Scientist: The target is the C-terminal domain of a LmrA/YxaF-like transcriptional regulator from an unclassified Streptomyces, and the binder is a nanobody.

Target sequence: MAAAEAFARWRSLVHDKLRSSGISESYAHDLAHTVISAIEGAELAAQVFRSKEPLEIAGKRLARLITLHQ

Starting nanobody: QVQLVESGGGLAKPGGSLRLSCVATGTIFIILVMGWYRQAPGKDRELVAEITSGGRTNYADSVKGRFTISRDDAKNAVYLQMSDLKSEDTAVYYCNIDALLLGDGPVEGADYWGQGTRVTVSS

Modelled complex:
Amino acid sequence: MAAAEAFARWRSLVHDKLRSSGISESYAHDLAHTVISAIEGAELAAQVFRSKEPLEIAGKRLARLITLHQ
Amino acid sequence: QVQLVESGGGLAKPGGSLRLSCVATGTIFIILVMGWYRQAPGKDRELVAEITSGGRTNYADSVKGRFTISRDDAKNAVYLQMSDLKSEDTAVYYCNIDALLLGDGPVEGADYWGQGTRVTVSS
Repeated sequence: MAAAEAFARWRSLVHDKLRSSGISESYAHDLAHTVISAIEGAELAAQVFRSKEPLEIAGKRLARLITLHQ
Repeated sequence: QVQLVESGGGLAKPGGSLRLSCVATGTIFIILVMGWYRQAPGKDRELVAEITSGGRTNYADSVKGRFTISRDDAKNAVYLQMSDLKSEDTAVYYCNIDALLLGDGPVEGADYWGQGTRVTVSS
């Protein structure tokens, strides 16, 4: 199924980037899932409400979360 | 599109100082690591210094104690304070950021490189 494969690929790219930035495997796995899930929801909200605000909020909160594991 | 603009390079004498600056502009979702690399003629590009969003730093042995990296997240900027410059520091210095961006899918990772700023240290 192309949608599931695309989702897994995007998550894998995020995972690899987090690992290369110095985050341990155990945290990188969970963070990659969290990043992709939060962005999917924020993208839907941005489209529905015609506003960038959901994506901006998600970015700020995800950046702080990632900082805790660096 | 993300662009990196470096500044602060130039000519210095041994023992002198320079401060390099790099500002990232464009749509950037999360900057994970910012850093400086250098490449001298005939040599491979090498890491000089890097700093994570959490503030952890890493320096090449050849510059420890002489160079200091810092970042200003409000400006998406990274700086390299170079002190006690030596002729072997002569190189083109490149700014690098390792980031997450919003692409056609929900997010993608990207490396961005500046065009380079030349530092020449000669007596």

Where is the site?

Colleague: It is mostly helical, running from the target's Trp10 and Lys17 across Ile39 to Ile66, with Gln70 in a loop at the chain's end. Numbering is sequential along each chain, not by an antibody scheme. Every structure and binding outcome here is predicted rather than measured.

Scientist: What happens when the nanobody takes G54S and L100S?

Colleague: Computed binding goes down. Gly54 in CDR2 only grazes the target's Thr67 and Gln70, while Leu100 in CDR3 rests against its Lys17. The variant has no reliable placement, but serine would plausibly cover less of that lysine's carbon chain.

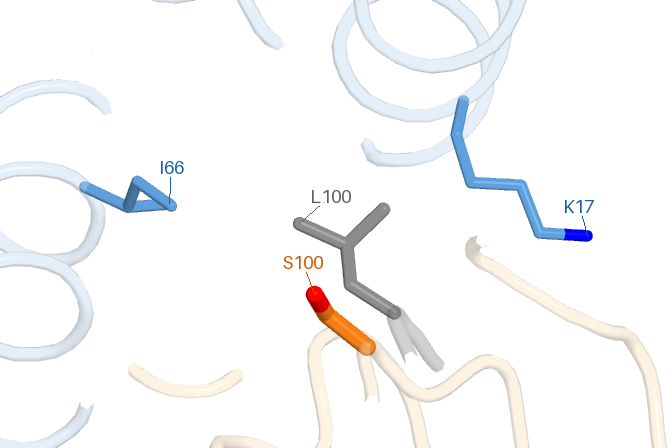
L100S, overlaid on the earlier pose near target Lys17 and Ile66, with the old side chain gray, the new one orange and target residues blue. These views use one predicted model apiece and draw its polar contacts as dashes; only those that persist from model to model count as bonds in the text.

Scientist: And L32V with P106N?

Colleague: The pair is expected to reduce affinity, and the pose becomes uncertain. Leu32 in CDR1 sits against the target's Lys17, Ser21 and Ile66, its backbone hydrogen-bonded to Gln70. Pro106 in CDR3 lies on target Trp10. Valine's shorter reach or asparagine's polarity could be responsible.

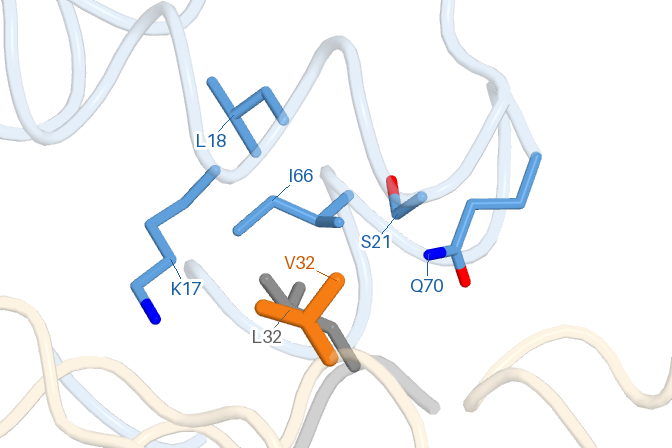
L32V with target Lys17, Leu18, Ser21, Ile66 and Gln70.

Scientist: What about S53N and G109A?

Colleague: Computed binding is about level, so neither is kept. Ser53 in CDR2 hydrogen-bonds to the target's Thr67 and Gln70. Asparagine keeps the Thr67 bond and the backbone link to Gln70, but trades the side-chain bond to Gln70 for one to Ala63's backbone. Ala109 in CDR3 leans on target Lys17, which glycine only brushes.

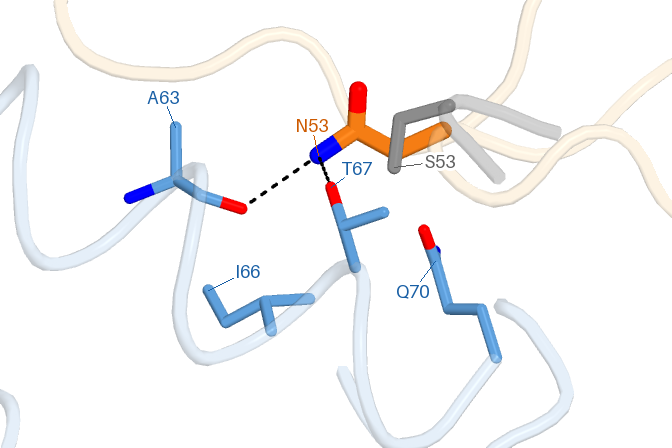
S53N with target Ala63, Ile66, Thr67 and Gln70.

Scientist: How do I30R and D98I fare?

Colleague: They are expected to reduce affinity. Ile30 in CDR1 covers the target's Leu62, Ala63 and Ile66, and Asp98 in CDR3 forms a salt bridge with its Lys17. No dependable pose emerges, perhaps because one substitution puts charge on a nonpolar patch and the other removes a charge pair.

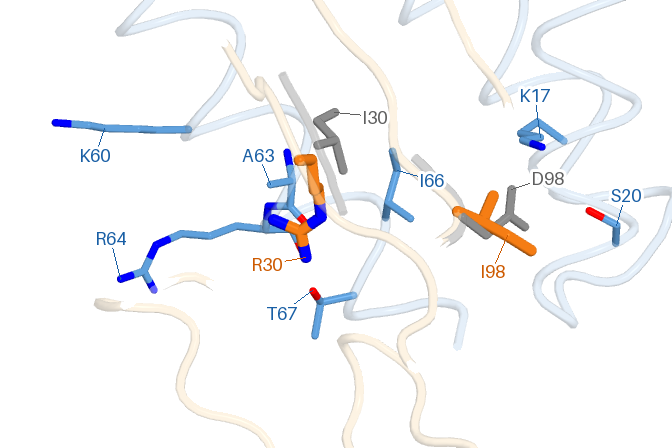
I30R and D98I, overlaid on the earlier pose near target Lys17, Ala63 and Ile66.

Scientist: Next, G54A with A99L?

Colleague: Computed binding goes up, making this the best design so far. Ala54 settles against the target's Gln70 and hydrogen-bonds to it through the backbone, whereas Leu99 in CDR3, like alanine, only skims target Lys17. The binder's Ile30 also reaches Gly59, and its Val107 leaves Val14 for contact and a backbone bond with Trp10. Alanine may steady CDR2, though the credit cannot be divided.

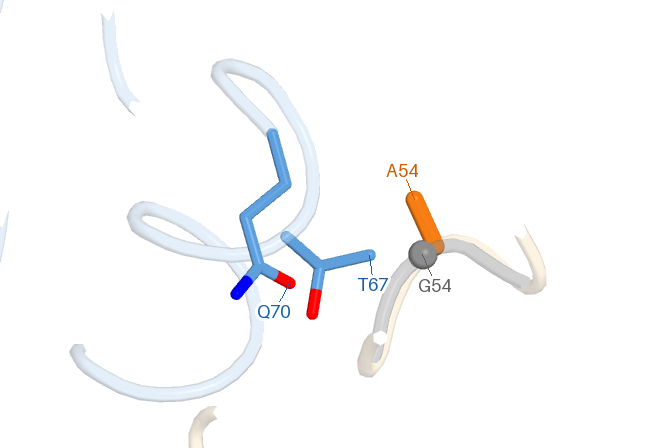
G54A with target Thr67 and Gln70.

Scientist: On that design, what do R56S and G103P do?

Colleague: Computed binding goes down sharply, with no trustworthy pose. Arg56 in CDR2 hydrogen-bonds to the backbone of target Gln70, which serine may be too short to reach. Gly103 in CDR3 hardly meets the target's Glu43 and Leu55, but proline could restrict the loop's turn.

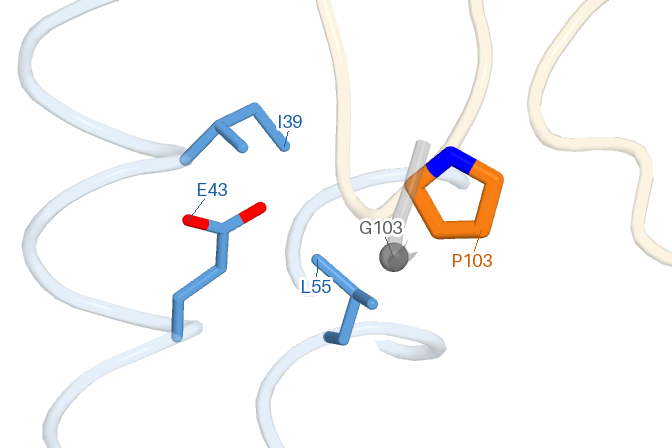
G103P, overlaid on the earlier pose near target Ile39, Glu43 and Leu55.

Scientist: And I30V with G103L?

Colleague: A large drop in affinity is expected, and the placement is unresolved. Valine offers less surface than Ile30 to the target's Gly59, Leu62, Ala63 and Ile66. Leucine at 103 may also crowd a turn suited to glycine.

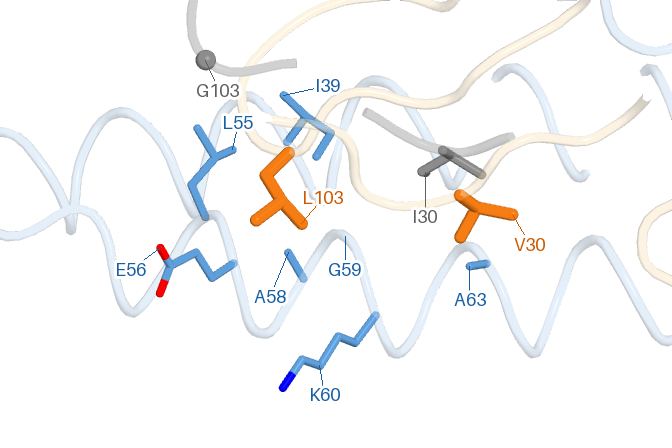
I30V and G103L, overlaid on the earlier pose near target Ile39, Leu55, Gly59 and Ala63.

Scientist: What comes of T52N and S53E?

Colleague: They are expected to reduce affinity greatly. Thr52 in CDR2 now just brushes the target's Ser21 and Gln70, and Ser53 holds Gln70 through its backbone. Glutamate's charge might be unwelcome there, but without a credible pose the cause stays open.

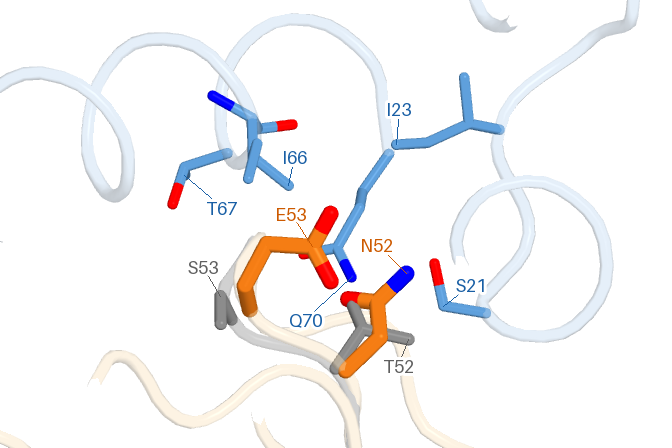
S53E and T52N, overlaid on the earlier pose near target Ser21, Thr67 and Gln70.

Scientist: How about L32P and S53D?

Colleague: Computed binding goes far down, and no clear pose forms. Both original residues make backbone hydrogen bonds to target Gln70. Proline has no amide hydrogen and lacks leucine's reach, while aspartate again brings negative charge to 53. Either might unsettle this edge.

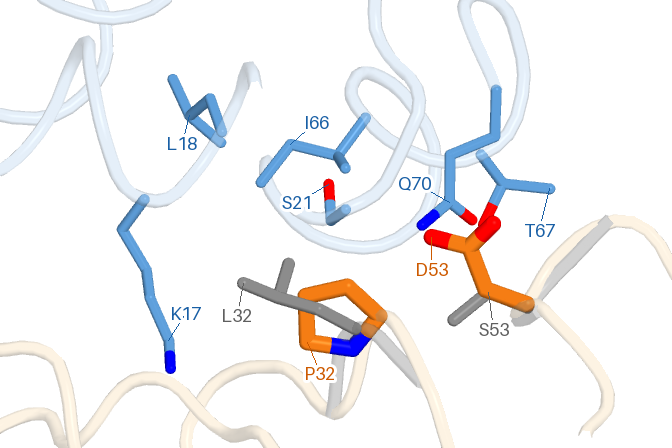
L32P and S53D, overlaid on the earlier pose near target Lys17, Ser21, Ile66 and Gln70.

Scientist: And A54H with P106F?

Colleague: These are expected to reduce affinity substantially. Ala54 fits against the target's Gln70, and Pro106 against its Trp10. The variant cannot be placed reliably; the aromatic rings may be too bulky, or CDR3 may need proline's rigidity.

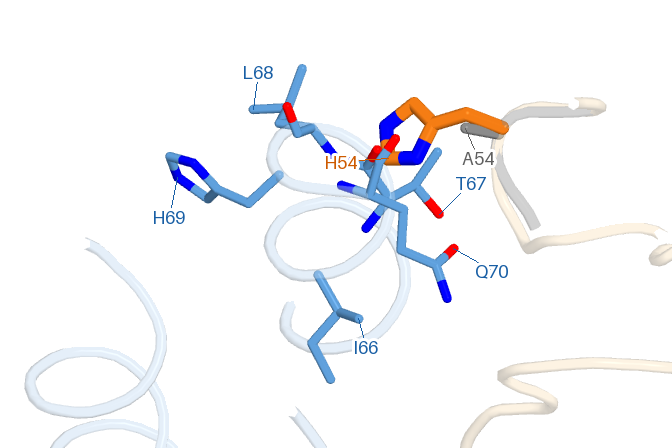
A54H, overlaid on the earlier pose near target Thr67, His69 and Gln70.

Scientist: What follows from I28L and G109P?

Colleague: They are expected to enhance affinity, and both carry forward. Leu28 in CDR1 keeps isoleucine's contacts with the target's Leu55 and Glu56. Pro109 spreads over target Leu13, Val14 and Lys17, where glycine only grazes the lysine, and the binder's Val107 gains Val35. Proline may add nonpolar surface and stiffen the loop, though it is not tested alone.

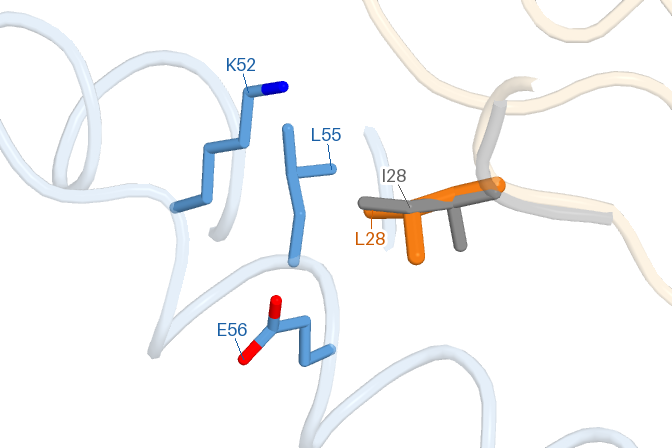
I28L with target Lys52, Leu55 and Glu56.

Scientist: Then V33K and E108V?

Colleague: Computed binding goes up, and this becomes the best design so far. Val33 in CDR1 rests on target Ser21; lysine instead hydrogen-bonds to the backbone of Ser20, as suits a long donor near a helix end. The binder's Ala54 also picks up target Thr67. Neither residue at 108 in CDR3 contacts the target steadily, so contacts cannot explain any contribution there.

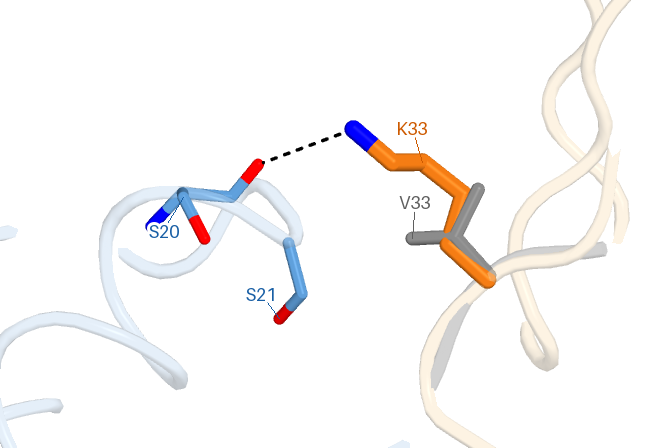
V33K with target Ser20 and Ser21.

Scientist: What do L32Q and G103L give?

Colleague: Computed binding goes down steeply, leaving no convincing pose. Leu32 now nestles among the target's Lys17, Leu18, Ser21 and Ile66, a largely nonpolar setting that probably suits glutamine poorly. Leucine again replaces the lightly contacting Gly103, so the blame cannot be assigned.

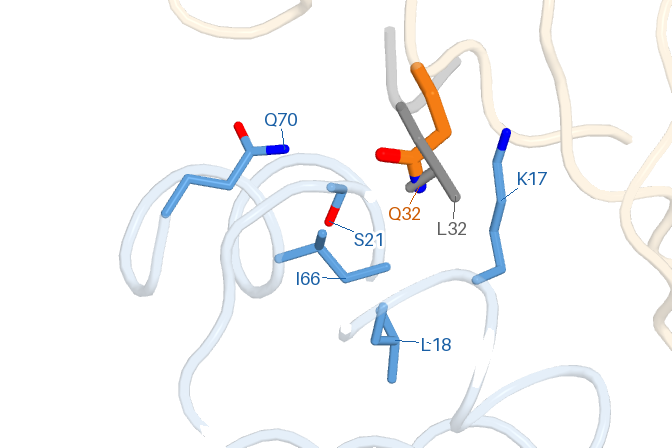
L32Q with target Lys17, Leu18, Ser21, Ile66 and Gln70.

Scientist: And L28G with V107A?

Colleague: They are expected to reduce affinity markedly. Gly28 gives up leucine's hold on the target's Leu55 and Glu56. Ala107 loses the backbone bond to target Trp10 and only skims Val35 and Ile39, which valine covers. Both positions seem to need more nonpolar bulk.

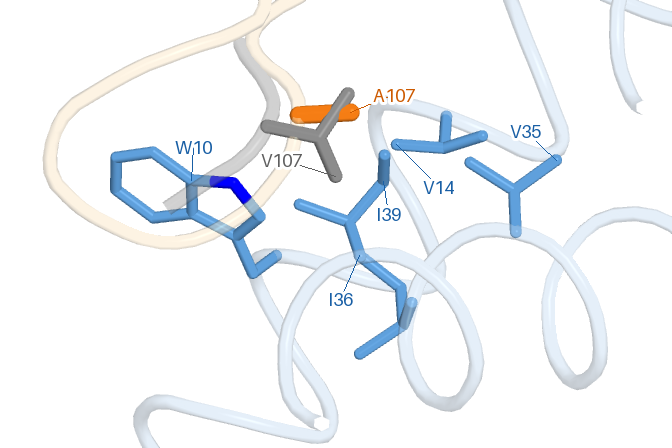
V107A with target Trp10, Val14, Val35, Ile36 and Ile39.

Scientist: What about L100W and L102V?

Colleague: Computed binding goes down a long way, and the pose is in doubt. Leu100 lies loosely by the target's Lys17, Leu18, Val35 and Ile66, where tryptophan may not fit. Leu102 in CDR3 meets target Ile39, which valine may not reach.

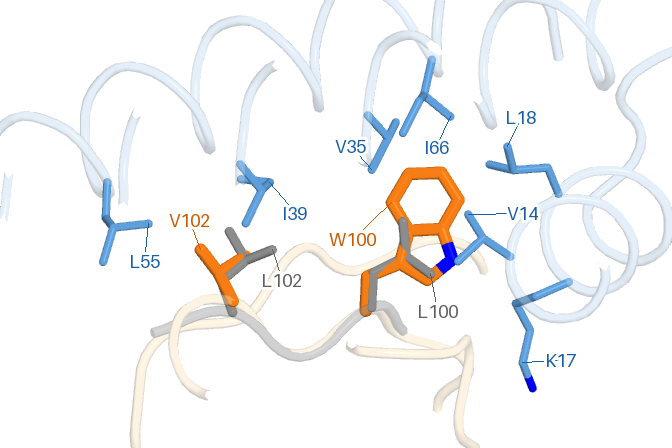
L100W and L102V, overlaid on the earlier pose near target Lys17, Val35, Ile39 and Ile66.

Scientist: How does the step with D98Q and V107M turn out?

Colleague: It is expected to reduce affinity heavily, with no settled placement. Neutral glutamine cannot reproduce Asp98's salt bridge to target Lys17. Methionine may also be too long for Val107's niche by the target's Trp10, Val35 and Ile39.

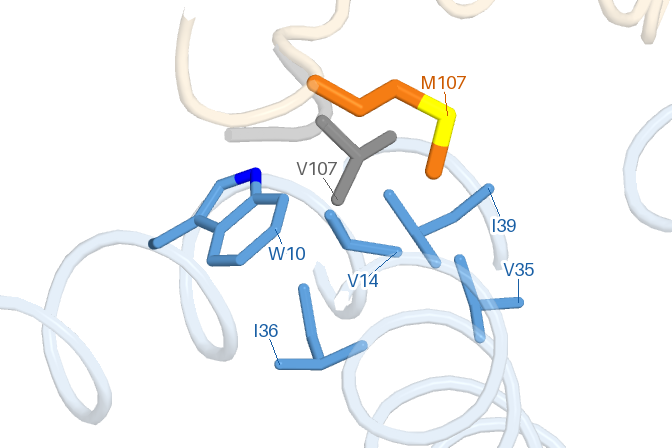
V107M with target Trp10, Val14, Val35, Ile36 and Ile39.

Scientist: And S53T with A54I?

Colleague: Computed binding goes down considerably. Ile54 still meets the target's Thr67 and Gln70, but Thr53 only brushes Ile66 and Thr67. Binder positions 32, 53 and 54 all lose their backbone bonds to Gln70, although Ile30 gains target Leu62. The branched side chains probably push the backbone out of position.

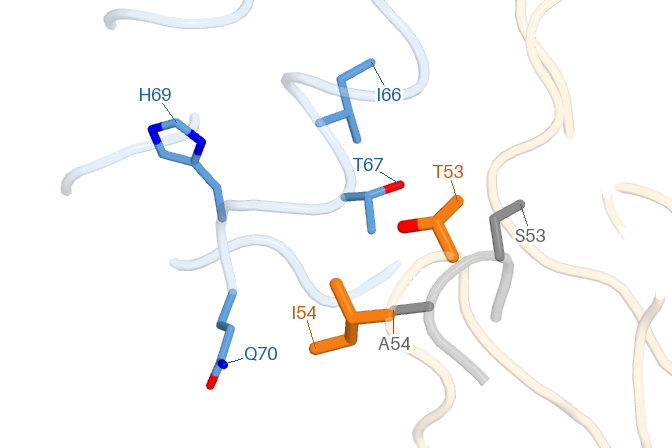
A54I and S53T with target Ile66, Thr67, His69 and Gln70.

Scientist: What happens with L99Q and G103F?

Colleague: Affinity is expected to fall sharply. Gln99 grazes target Lys17 as leucine does, and Phe103 loses even glycine's faint touch on Glu43 and Leu55. The binder's Leu28 lets go of Leu55 and Glu56, and its Pro109 of Val14, while its Phe29 gains Ile39 and Gly59 and its Asp98 leans on Lys17. That suggests the loops shift.

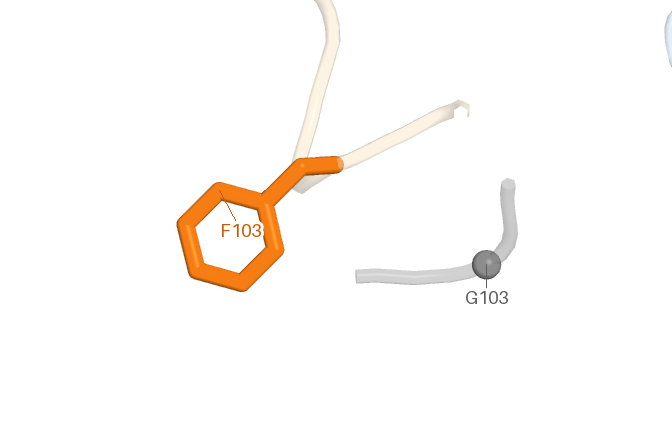
G103F, with the old binder overlaid on the new pose and no target residue near enough to draw.

Scientist: And S53D with P109L?

Colleague: Computed binding goes down severely, without a reliable pose. Aspartate again replaces Ser53 beside target Gln70. Leucine might still cover the target's Leu13, Val14 and Lys17, but it lacks Pro109's backbone constraint. Either could matter.

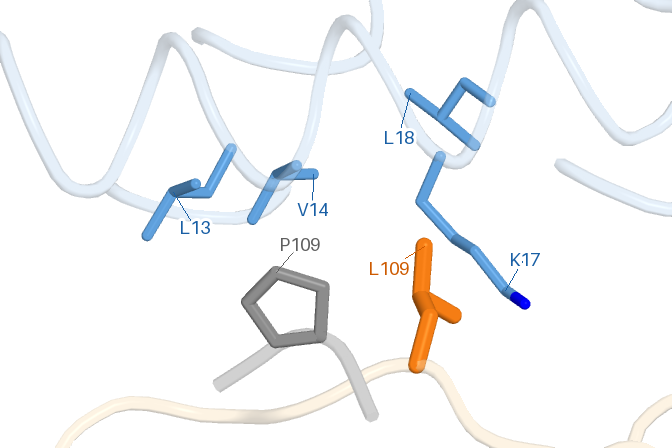
P109L with target Leu13, Val14, Lys17 and Leu18.

Scientist: Which design comes out best overall?

Colleague: The one carrying I28L, V33K, G54A, A99L, E108V and G109P. Its predicted binding is far better than the start's, with moderate confidence in the interface.

Final nanobody: QVQLVESGGGLAKPGGSLRLSCVATGTLFIILKMGWYRQAPGKDRELVAEITSAGRTNYADSVKGRFTISRDDAKNAVYLQMSDLKSEDTAVYYCNIDLLLLGDGPVVPADYWGQGTRVTVSS

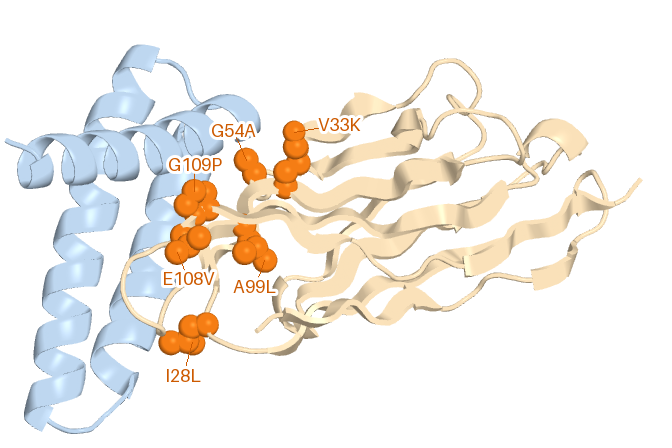
The final complex, with the target pale blue, the binder pale orange and side chains that differ from the start as orange spheres.

Scientist: So what does this target want from a binder?

Colleague: The predictions favor moderately sized nonpolar side chains along its helices. In CDR1, that means Leu28 on the target's Leu55 and Glu56, Ile30 on Gly59 and Ala63, and Leu32 between Leu18 and Ile66. In CDR3, it means Leu102 and Val107 on the target's Ile39, with Pro106 on Trp10 and Pro109 over Leu13, Val14 and Lys17.

They also favor polar anchors: the binder's Asp98 paired with target Lys17, its Lys33 and Arg56 reaching the backbones of Ser20 and Gln70, and its small Ser53 and Ala54 alongside backbone bonds to Gln70. Asparagine appears tolerated at 53.

Since every step pairs substitutions, the cautions are inferences. The predictions argue against shrinking the nonpolar contacts or making them polar, neutralizing Asp98, putting an acid at 53, crowding 54, and replacing Gly103 or either contacting proline.